Mutating a nanobody against the ribonuclease VapC

A methionine on a loop near the end of the ribonuclease VapC marked the site that this nanobody faced, beside a helical surface rich in leucine and isoleucine. Every structure and binding effect described here was predicted by computation, not measured.

Target sequence: MYILDTNVISAVRRPDRAPKVAAWLRGKAEQDLFLSVITLGEIERGIRLQDPRDPDFARDLRVWLDRTVLMFSDRLLPFEAEDARIWGQLSAAIGHNGADLMIAASALRHGATVVTGNVSDFAPTGAMLENPF

Starting nanobody: QVQLQESGGGLVQAGGSLRLSCTYSGQTSSIVAMGWFRQAPGKERETVATISVITGIPQYADAVKGRFTISRDNAKDTVYLEMNSLKPEDTAVYYCASLSKYSTTGEYDNWGQGTQVTVSS

Folding the sequences together gives this model.
């Protein structure tokens, strides 16, 4: 079971710019690839920040996000009470409450590997990590 | 620096049980996870089980779920792997490893020398 971080799923949007990530994804069974609802929130935030700078690009990103949500509809992980309690433990020990800790909490709960290019952001959590970049 | 020493390997019949131990020493305050890994002849090293130091939550490879248990004894600076219902395909060199909070790759960066586990049919 793999939880794709924001930078990995963003690479799927433009596979020609991330050929190693695209190859890594093709080597995995689709049923093993999951997306956190927290990652949806991160992408939505990015789109909203992009809107005043380039509205046409923000619109294209929103279309892509809507399609991505449909593609992962049966593999989209909710953030539940158990996730929140693990997130609280990580937050207290590490000293911040960022989205990476929420994703790591879900990974620990589900016995999943976090797939990310930003391994240093996740390393303090002790979650299993894989870097496809 | 962290130093790791495995023990408890050996020969066991299929269906049997074995407990591996790993003592760790040195700069152990940097450890955020401990793990057991294995490498069979001609195969890549693979993850068997890991445990988060912060949460105590273990993670297992699918091949060992329900048969193996990782645990940590903080008082003894020791990580264990309890292996039950052993199969010939569990035959490998088993390594203990630790993940440092200073890791820039997210890969386990301190490794023991390994202990041989052989499961006969």
């Amino acid at each position: 079971m793999y939880i794709l971080d924001t930078n990995v799923i963003s690479a799927v949007r433009r596979p020609d710019r991330a050929p190693k990530v695209a190859a890594w994804l093709r080597g995995k069974a689709e049923q093993d690839l999951f997306l956190s609802v927290i990652t949806l929130g991160e992408i939505e935030r990015g789109i909203r920040l992009q809107d005043p700078r380039d509205p046409d690009f923000a619109r294209d990103l929103r279309v892509w996000l809507d399609r991505t949500v449909l593609m992962f509809s049966d593999r989209l992980l909710p953030f539940e009470a158990e996730d929140a309690r693990i997130w609280g433990q990580l937050s207290a020990a590490i000293g911040h409450n960022g989205a990476d800790l929420m994703i790591a909490a879900s990974a620990l709960r589900h016995g999943a590997t976090v797939v990310t290019g930003n391994v240093s952001d996740f390393a303090p959590t002790g979650a299993m990590l894989e870097n496809p970049f | 620096q962290v130093q790791l020493q495995e023990s408890g390997g050996g020969l066991v019949q299929a269906g049997g049980s074995l407990r591996l131990s790993c003592t760790y020493s040195g700069q152990t305050s940097s450890i955020v996870a401990m793990g057991w890994f294995r490498q069979a002849p001609g195969k890549e090293r693979e993850t068997v089980a890991t445990i988060s130091v912060i949460t105590g939550i273990p993670q297992y490879a699918d091949a060992v779920k329900g048969r193996f248990t990782i645990s940590r004894d903080n008082a003894k600076d020791t990580v264990y792997l309890e292996m039950n219902s052993l199969k010939p395909e569990d035959t490998a060199v088993y390594y203990c490893a630790s993940l440092s909070k200073y890791s820039t790759t997210g890969e386990y960066d301190n490794w023991g020398q390994g202990t041989q586990v052989t499961v006969s049919s």

Numbering ran sequentially along each chain, not by an antibody scheme. At the start, the binder's CDR2 loop laid Ile54, Thr55 and Ile57 against the helical surface, while its Ser52 and Gln59 hydrogen-bonded to the target's backbone. The binder's Val32 met target Pro124, and its framework residue Thr47 met the methionine, Met128. Each trial mutated the template, meaning the best design so far, and was judged against it.

Trial 1 made Ile57Val in CDR2, where the isoleucine rested on the target's Ile86 and Leu108. The mutation was expected to hurt binding badly, and the template stayed. No reliable binding pose emerged. Valine is only one carbon smaller, which suggested that this hydrophobic patch needed the isoleucine's full reach.

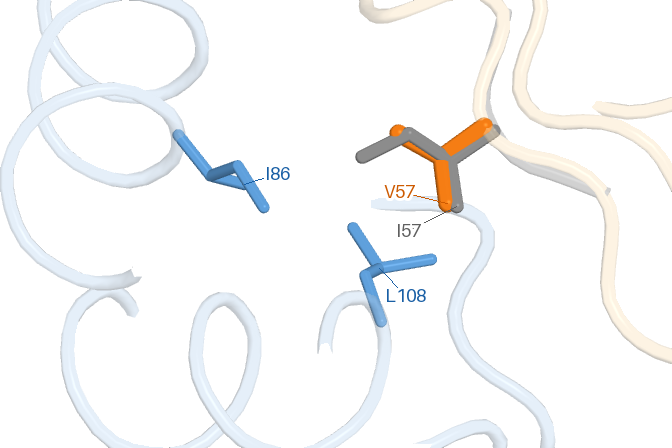
Ile57Val, with the old side chain in gray, the new one in orange, and target residues Ile86 and Leu108 in blue. In every panel, a dashed line is a polar contact in that particular model; only those that persist from model to model count as bonds in the text.

Trial 2 introduced Leu99Val in CDR3, whose leucine only grazed target Ala123. This was expected to hurt and was dropped. Valine sat against Ala123, but the binder's Ser52 lost its hydrogen bond to the backbone of target Thr125. The shorter side chain may have altered how the binder settled.

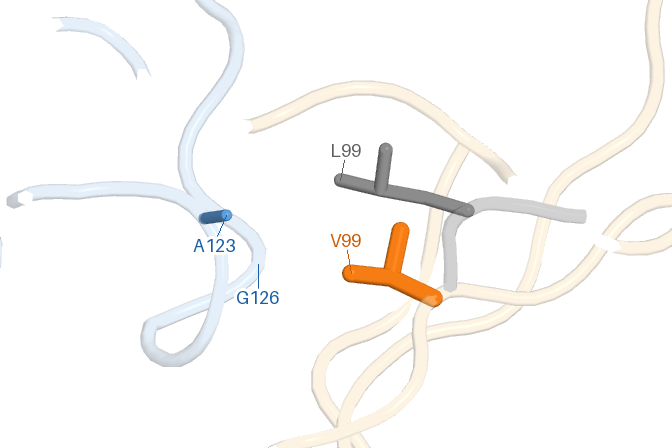
Leu99Val beside target residues Ala123 and Gly126.

In trial 3, Ala33Thr replaced a CDR1 alanine that lightly brushed target Gly126. Predicted binding stayed about level, so alanine remained. Threonine made fuller contact with Gly126, while the binder's Ser52 and Gln59 lost their bonds to the target backbone at Thr125 and Ala112, respectively. Gain and loss perhaps cancelled.

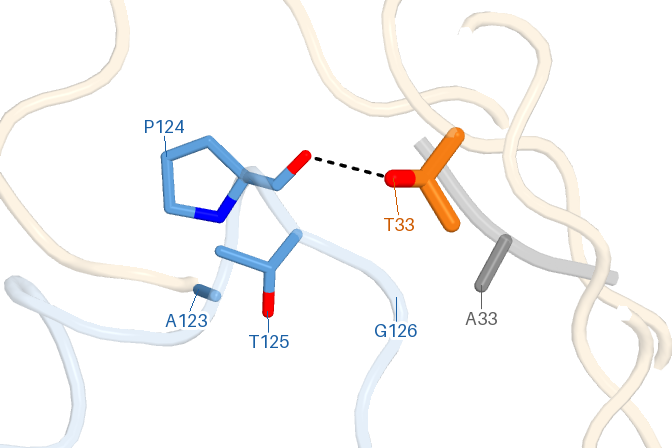
Ala33Thr with target residues Ala123 through Gly126.

Trial 4 combined Ile54Arg/Thr55Gly in CDR2. The isoleucine had covered the target's Leu90, Ala93 and Ile94, and the threonine had also touched Leu90. The pair was expected to hurt severely and was discarded. The variant could not be placed with confidence. A charge on a nonpolar surface or glycine's missing side chain could have been responsible, but the two were not separated.

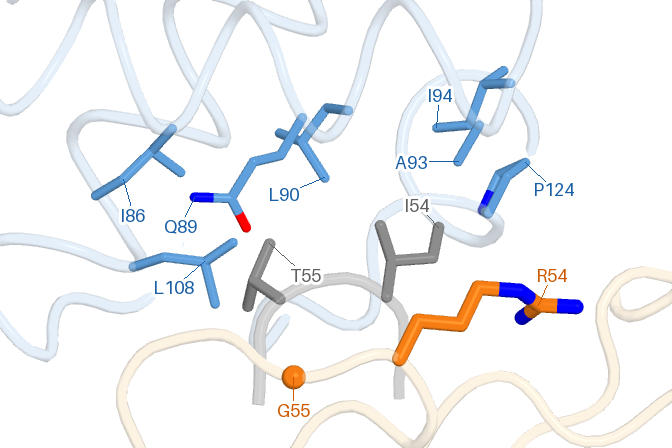
Ile54Arg/Thr55Gly laid onto the earlier design's pose, near target Leu90, Ala93 and Ile94.

Trial 5 tried Ala33Val, again at the alanine that skimmed target Gly126. This mutation was expected to help, and the variant became the template. Valine lay against both Pro124 and Gly126 of the target. The binder's Gln59 exchanged its backbone partners, target Ala112 and Met128, for Leu108, and its Ser52 let go of target Thr125. Since similarly shaped threonine had brought no gain, valine's wholly nonpolar surface probably suited the proline ring better.

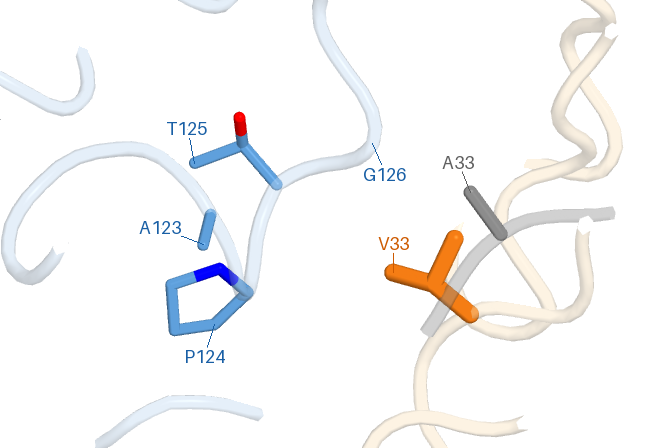
Ala33Val alongside target Pro124 and Gly126.

Trial 6 paired Thr55Ile/Leu99Ile. In the template, the threonine touched target Gln89 and Leu90, and the leucine touched target Ala123 and Pro124. Together the mutations were expected to hurt greatly, and neither was kept. Ile55 retained the threonine's partners, but Ile99 held only Ala123, and the binder's Ile54 lost target Gln89 and Leu90. Crowding in CDR2 or a poorer fit in CDR3 could each have contributed.

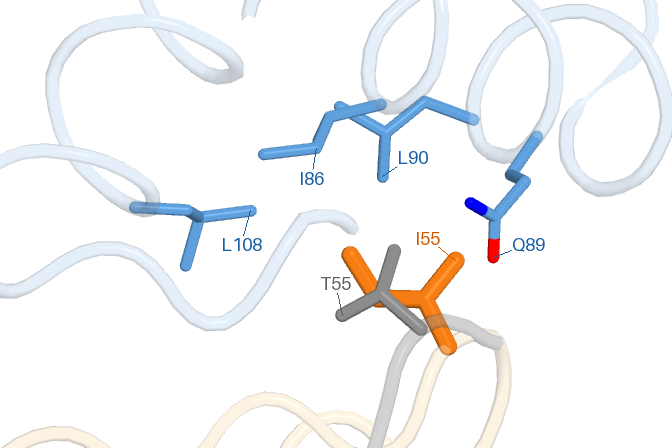
Thr55Ile among target Ile86, Gln89, Leu90 and Leu108.

In trial 7, Val33Phe changed the valine lying on target Pro124 and Gly126. It was expected to hurt sharply, so valine stayed. The model gave no dependable arrangement for the complex. An aromatic ring was probably too large for a space so near the target's backbone.

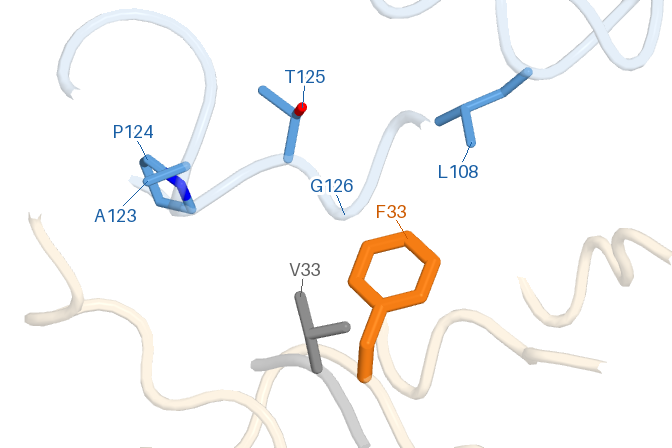
Val33Phe with target Leu108 and Ala123 through Gly126.

Trial 8 made Thr55Val, where the threonine leaned on target Gln89 and Leu90. Expected to help, it was carried into the template. Valine touched the same residues, so the contacts alone did not explain the gain. Exchanging a hydroxyl for a methyl at nearly constant size may have lowered the cost of shedding water beside the leucine.

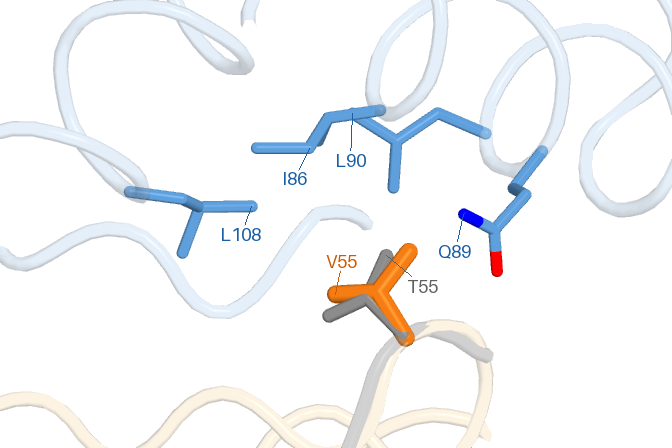
Thr55Val facing target Gln89 and Leu90.

Trial 9 introduced Gly106Thr in CDR3, at a glycine in faint contact with target Ser120 and Ala123. The change was expected to hurt considerably and was left behind. Threonine reached target Val119. Glycine allows backbone shapes that branched residues resist, so the new contact may have come at the price of a strained loop.

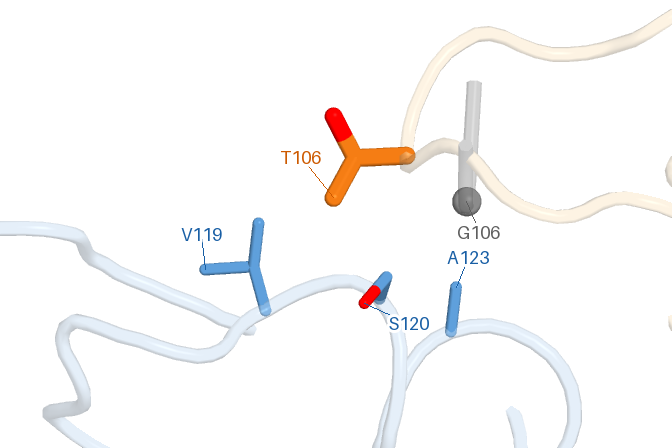
Gly106Thr near target Val119, Ser120 and Ala123.

Trial 10 tested Gln59Leu in CDR2. The glutamine had hydrogen-bonded to the backbone of target Leu108 and rested against that residue and Met128. Leucine was expected to hurt badly and was not adopted. It touched target Leu108, Ala127 and Met128, but its side chain could form no hydrogen bond. The binder's Thr47 also lost target Met128, and its Thr50 lost a bond to the backbone of target Gly126. Nonpolar contact apparently could not replace polar anchoring here.

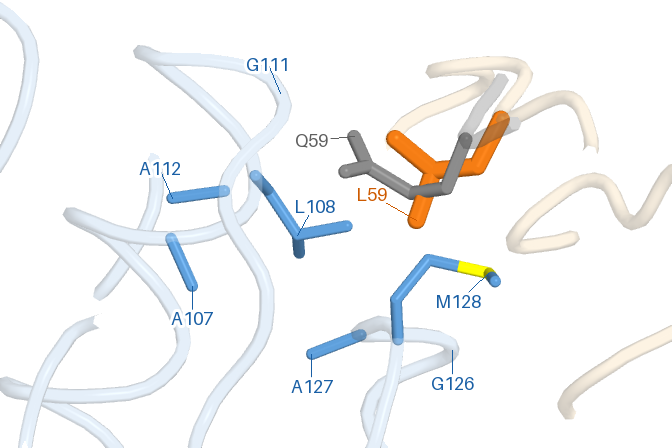
Gln59Leu with target Leu108, Ala127 and Met128.

In trial 11, Val55Tyr replaced the valine against target Gln89 and Leu90. This was expected to hurt a great deal, and the template kept valine. No trustworthy pose was found for the variant. Tyrosine likely exceeded the room between CDR2 and the target helix.

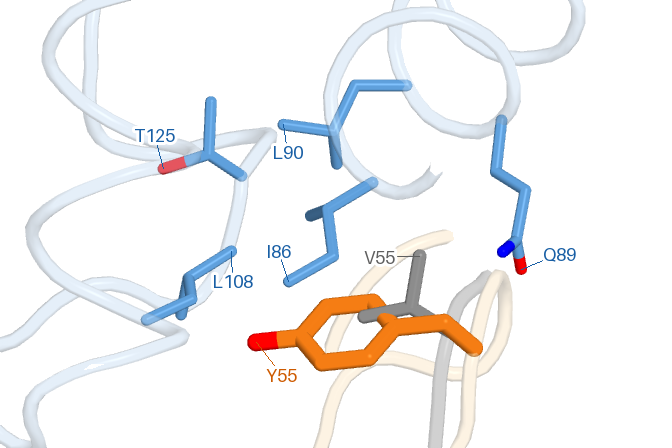
Val55Tyr beside target Ile86, Gln89 and Leu90.

Trial 12 made Thr104Val in CDR3, where the threonine just reached target Ser120. It was expected neither to help nor to hurt, and the template was unchanged. Valine's contact was equally marginal. The exchange that had paid off at binder position 55 probably mattered little at the rim of the interface.

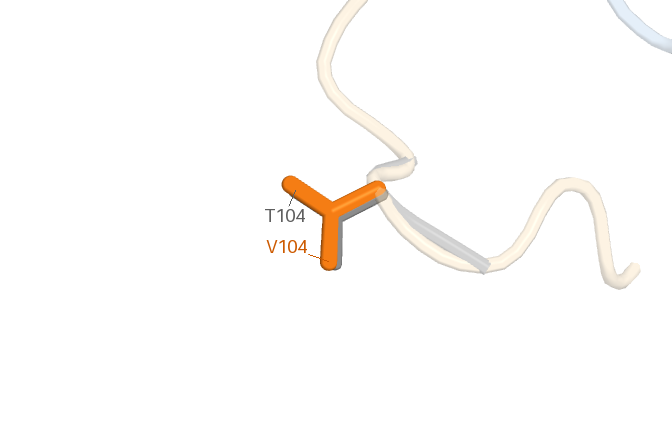
Thr104Val, with no target residue close enough to be drawn.

Trial 13 tried Gln59Ile, at the glutamine that bonded to the target's Leu108 backbone and touched Leu108 and Met128. The mutation was expected to hurt heavily and was set aside. Isoleucine kept only Met128. The binder also lost the contacts of Val33 with target Pro124 and Thr47 with target Met128, along with the bond from Thr50 to target Gly126. As with leucine, removing a polar anchor seemed to unsettle its neighbors.

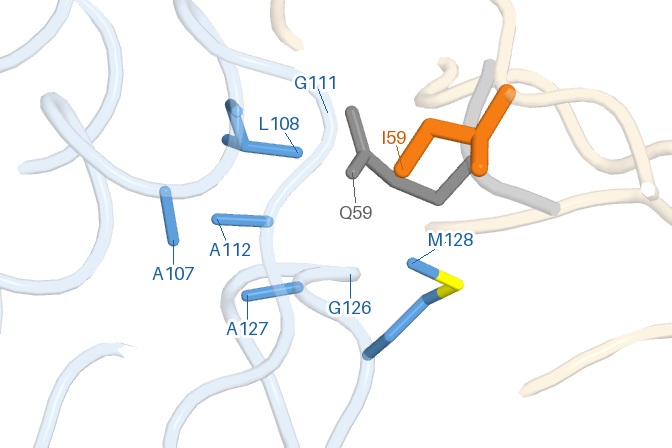
Gln59Ile near target Leu108, Gly126 and Met128.

Trial 14 introduced Leu99Arg, whose leucine then rested on target Ala123. Arginine was expected to hurt markedly, so leucine remained. The new residue kept that contact and hydrogen-bonded to the Ala123 backbone, and the binder's Gln59 gained contact with target Gly111. However, binder Val33 parted from target Pro124, and binder Ile54 from target Gln89. The added bond apparently did not repay the disturbed packing or the cost of partly burying a charge.

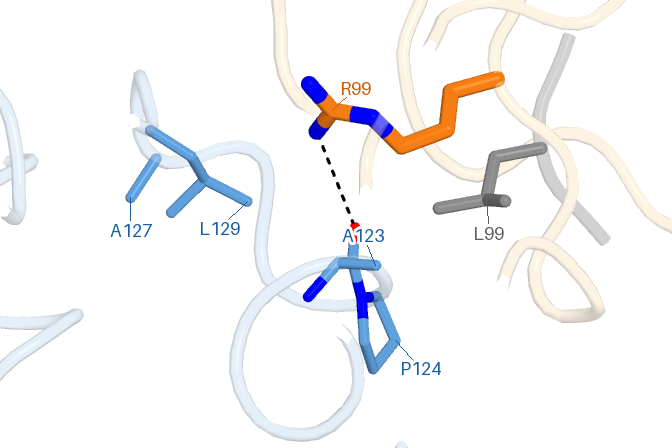
Leu99Arg with target Ala123, Pro124, Ala127 and Leu129.

Trial 15 combined Gly56Asn/Gln59Ser in CDR2. The glycine had no consistent partner on the target, while the glutamine touched target Leu108 and Met128 and bonded to the former's backbone. The pair was expected to help, and both entered the template. Asn56 likewise found no lasting contact. Ser59 stayed against Met128 and hydrogen-bonded to the backbone of target Gly126, and the binder's framework Asp62 gained a bond to target Tyr2. A short polar side chain may have allowed a closer fit, although asparagine could also have contributed by shaping the loop.

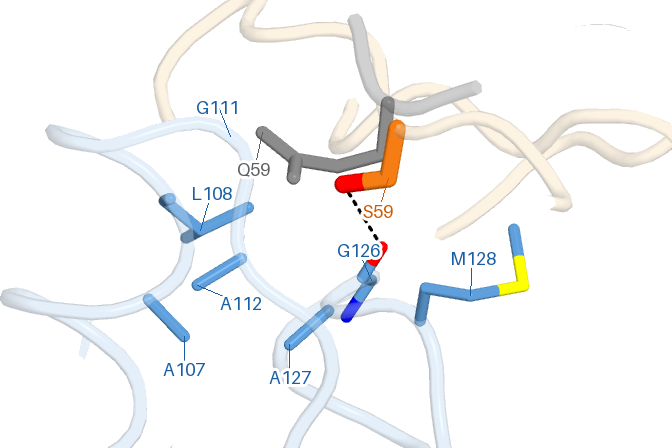
Gln59Ser among target Leu108, Gly126 and Met128.

In trial 16, Thr105Ser altered a CDR3 threonine that scarcely met target Ser120. Little change in binding was expected, and threonine was retained. Serine made the same glancing contact, suggesting that the methyl group did little at this edge.

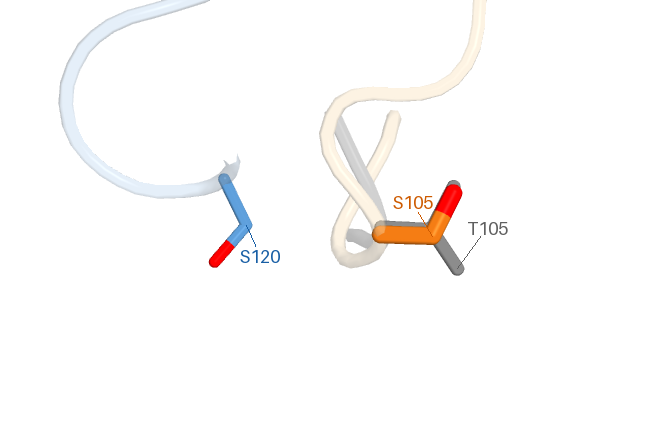
Thr105Ser next to target Ser120.

Trial 17 paired Ser59Asn/Leu99Met. The serine had bonded to the target's Gly126 backbone and touched its Met128, while the leucine lay on target Ala123 and Pro124. This combination was expected to hurt substantially and was rejected. Asn59 kept Met128 but lacked the hydrogen bond, and Met99 preserved the leucine's contacts. The missing bond was a plausible cause, though a cost from the more flexible methionine could not be excluded.

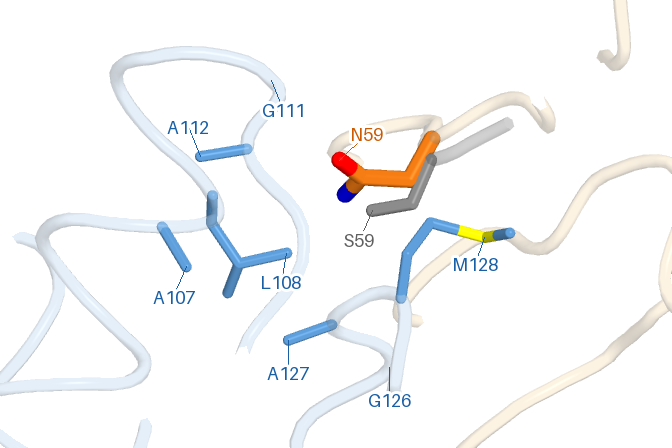
Ser59Asn beside target Gly126, Ala127 and Met128.

The best design overall was the template from trial 15, carrying Ala33Val/Thr55Val/Gly56Asn/Gln59Ser. Together these mutations were expected to help binding greatly relative to the start, and the interface was modelled with confidence.

Final nanobody: QVQLQESGGGLVQAGGSLRLSCTYSGQTSSIVVMGWFRQAPGKERETVATISVIVNIPSYADAVKGRFTISRDNAKDTVYLEMNSLKPEDTAVYYCASLSKYSTTGEYDNWGQGTQVTVSS

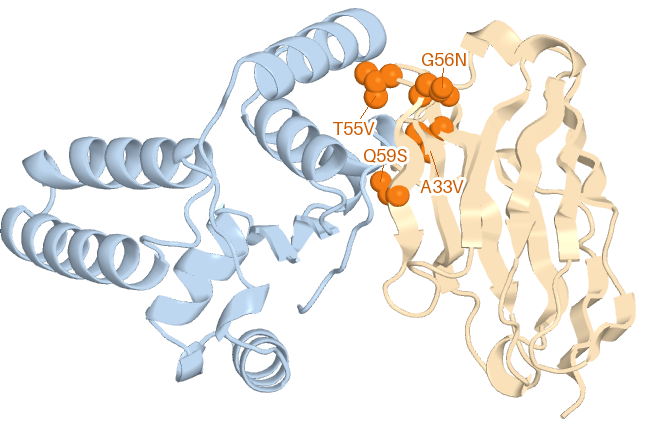
The whole final complex, with the target in pale blue, the binder in pale orange and the side chains that differ from the start as orange spheres.

On VapC's helical surface, the predictions favored closely fitted aliphatic side chains from the binder: Ile54 over target Gln89, Leu90, Ala93 and Ile94, Val55 against target Gln89, and Ile57 on target Ile86 and Leu108. Around target Pro124 they favored similar chemistry, supplied by the binder's Val32, Val33 and Leu99. Size appeared to matter in both directions, since shortening binder position 57 or 99 to valine was disfavored, as were aromatic rings at 33 and 55.

Beside target Met128, the predictions favored a polar residue at binder position 59 that could actually bond to the target's backbone, with serine, accompanied by Asn56, faring best. The binder's Thr50 shared target Gly126 with that serine, while framework Thr47, Asp62 and Lys65 engaged the target's Met128, Tyr2 and Gly111 backbone, respectively. Binder positions 104 and 105 tolerated conservative changes without gain. The other choices to avoid, by these predictions, were leucine or isoleucine at 59, arginine at 99 and threonine in place of the binder's Gly106.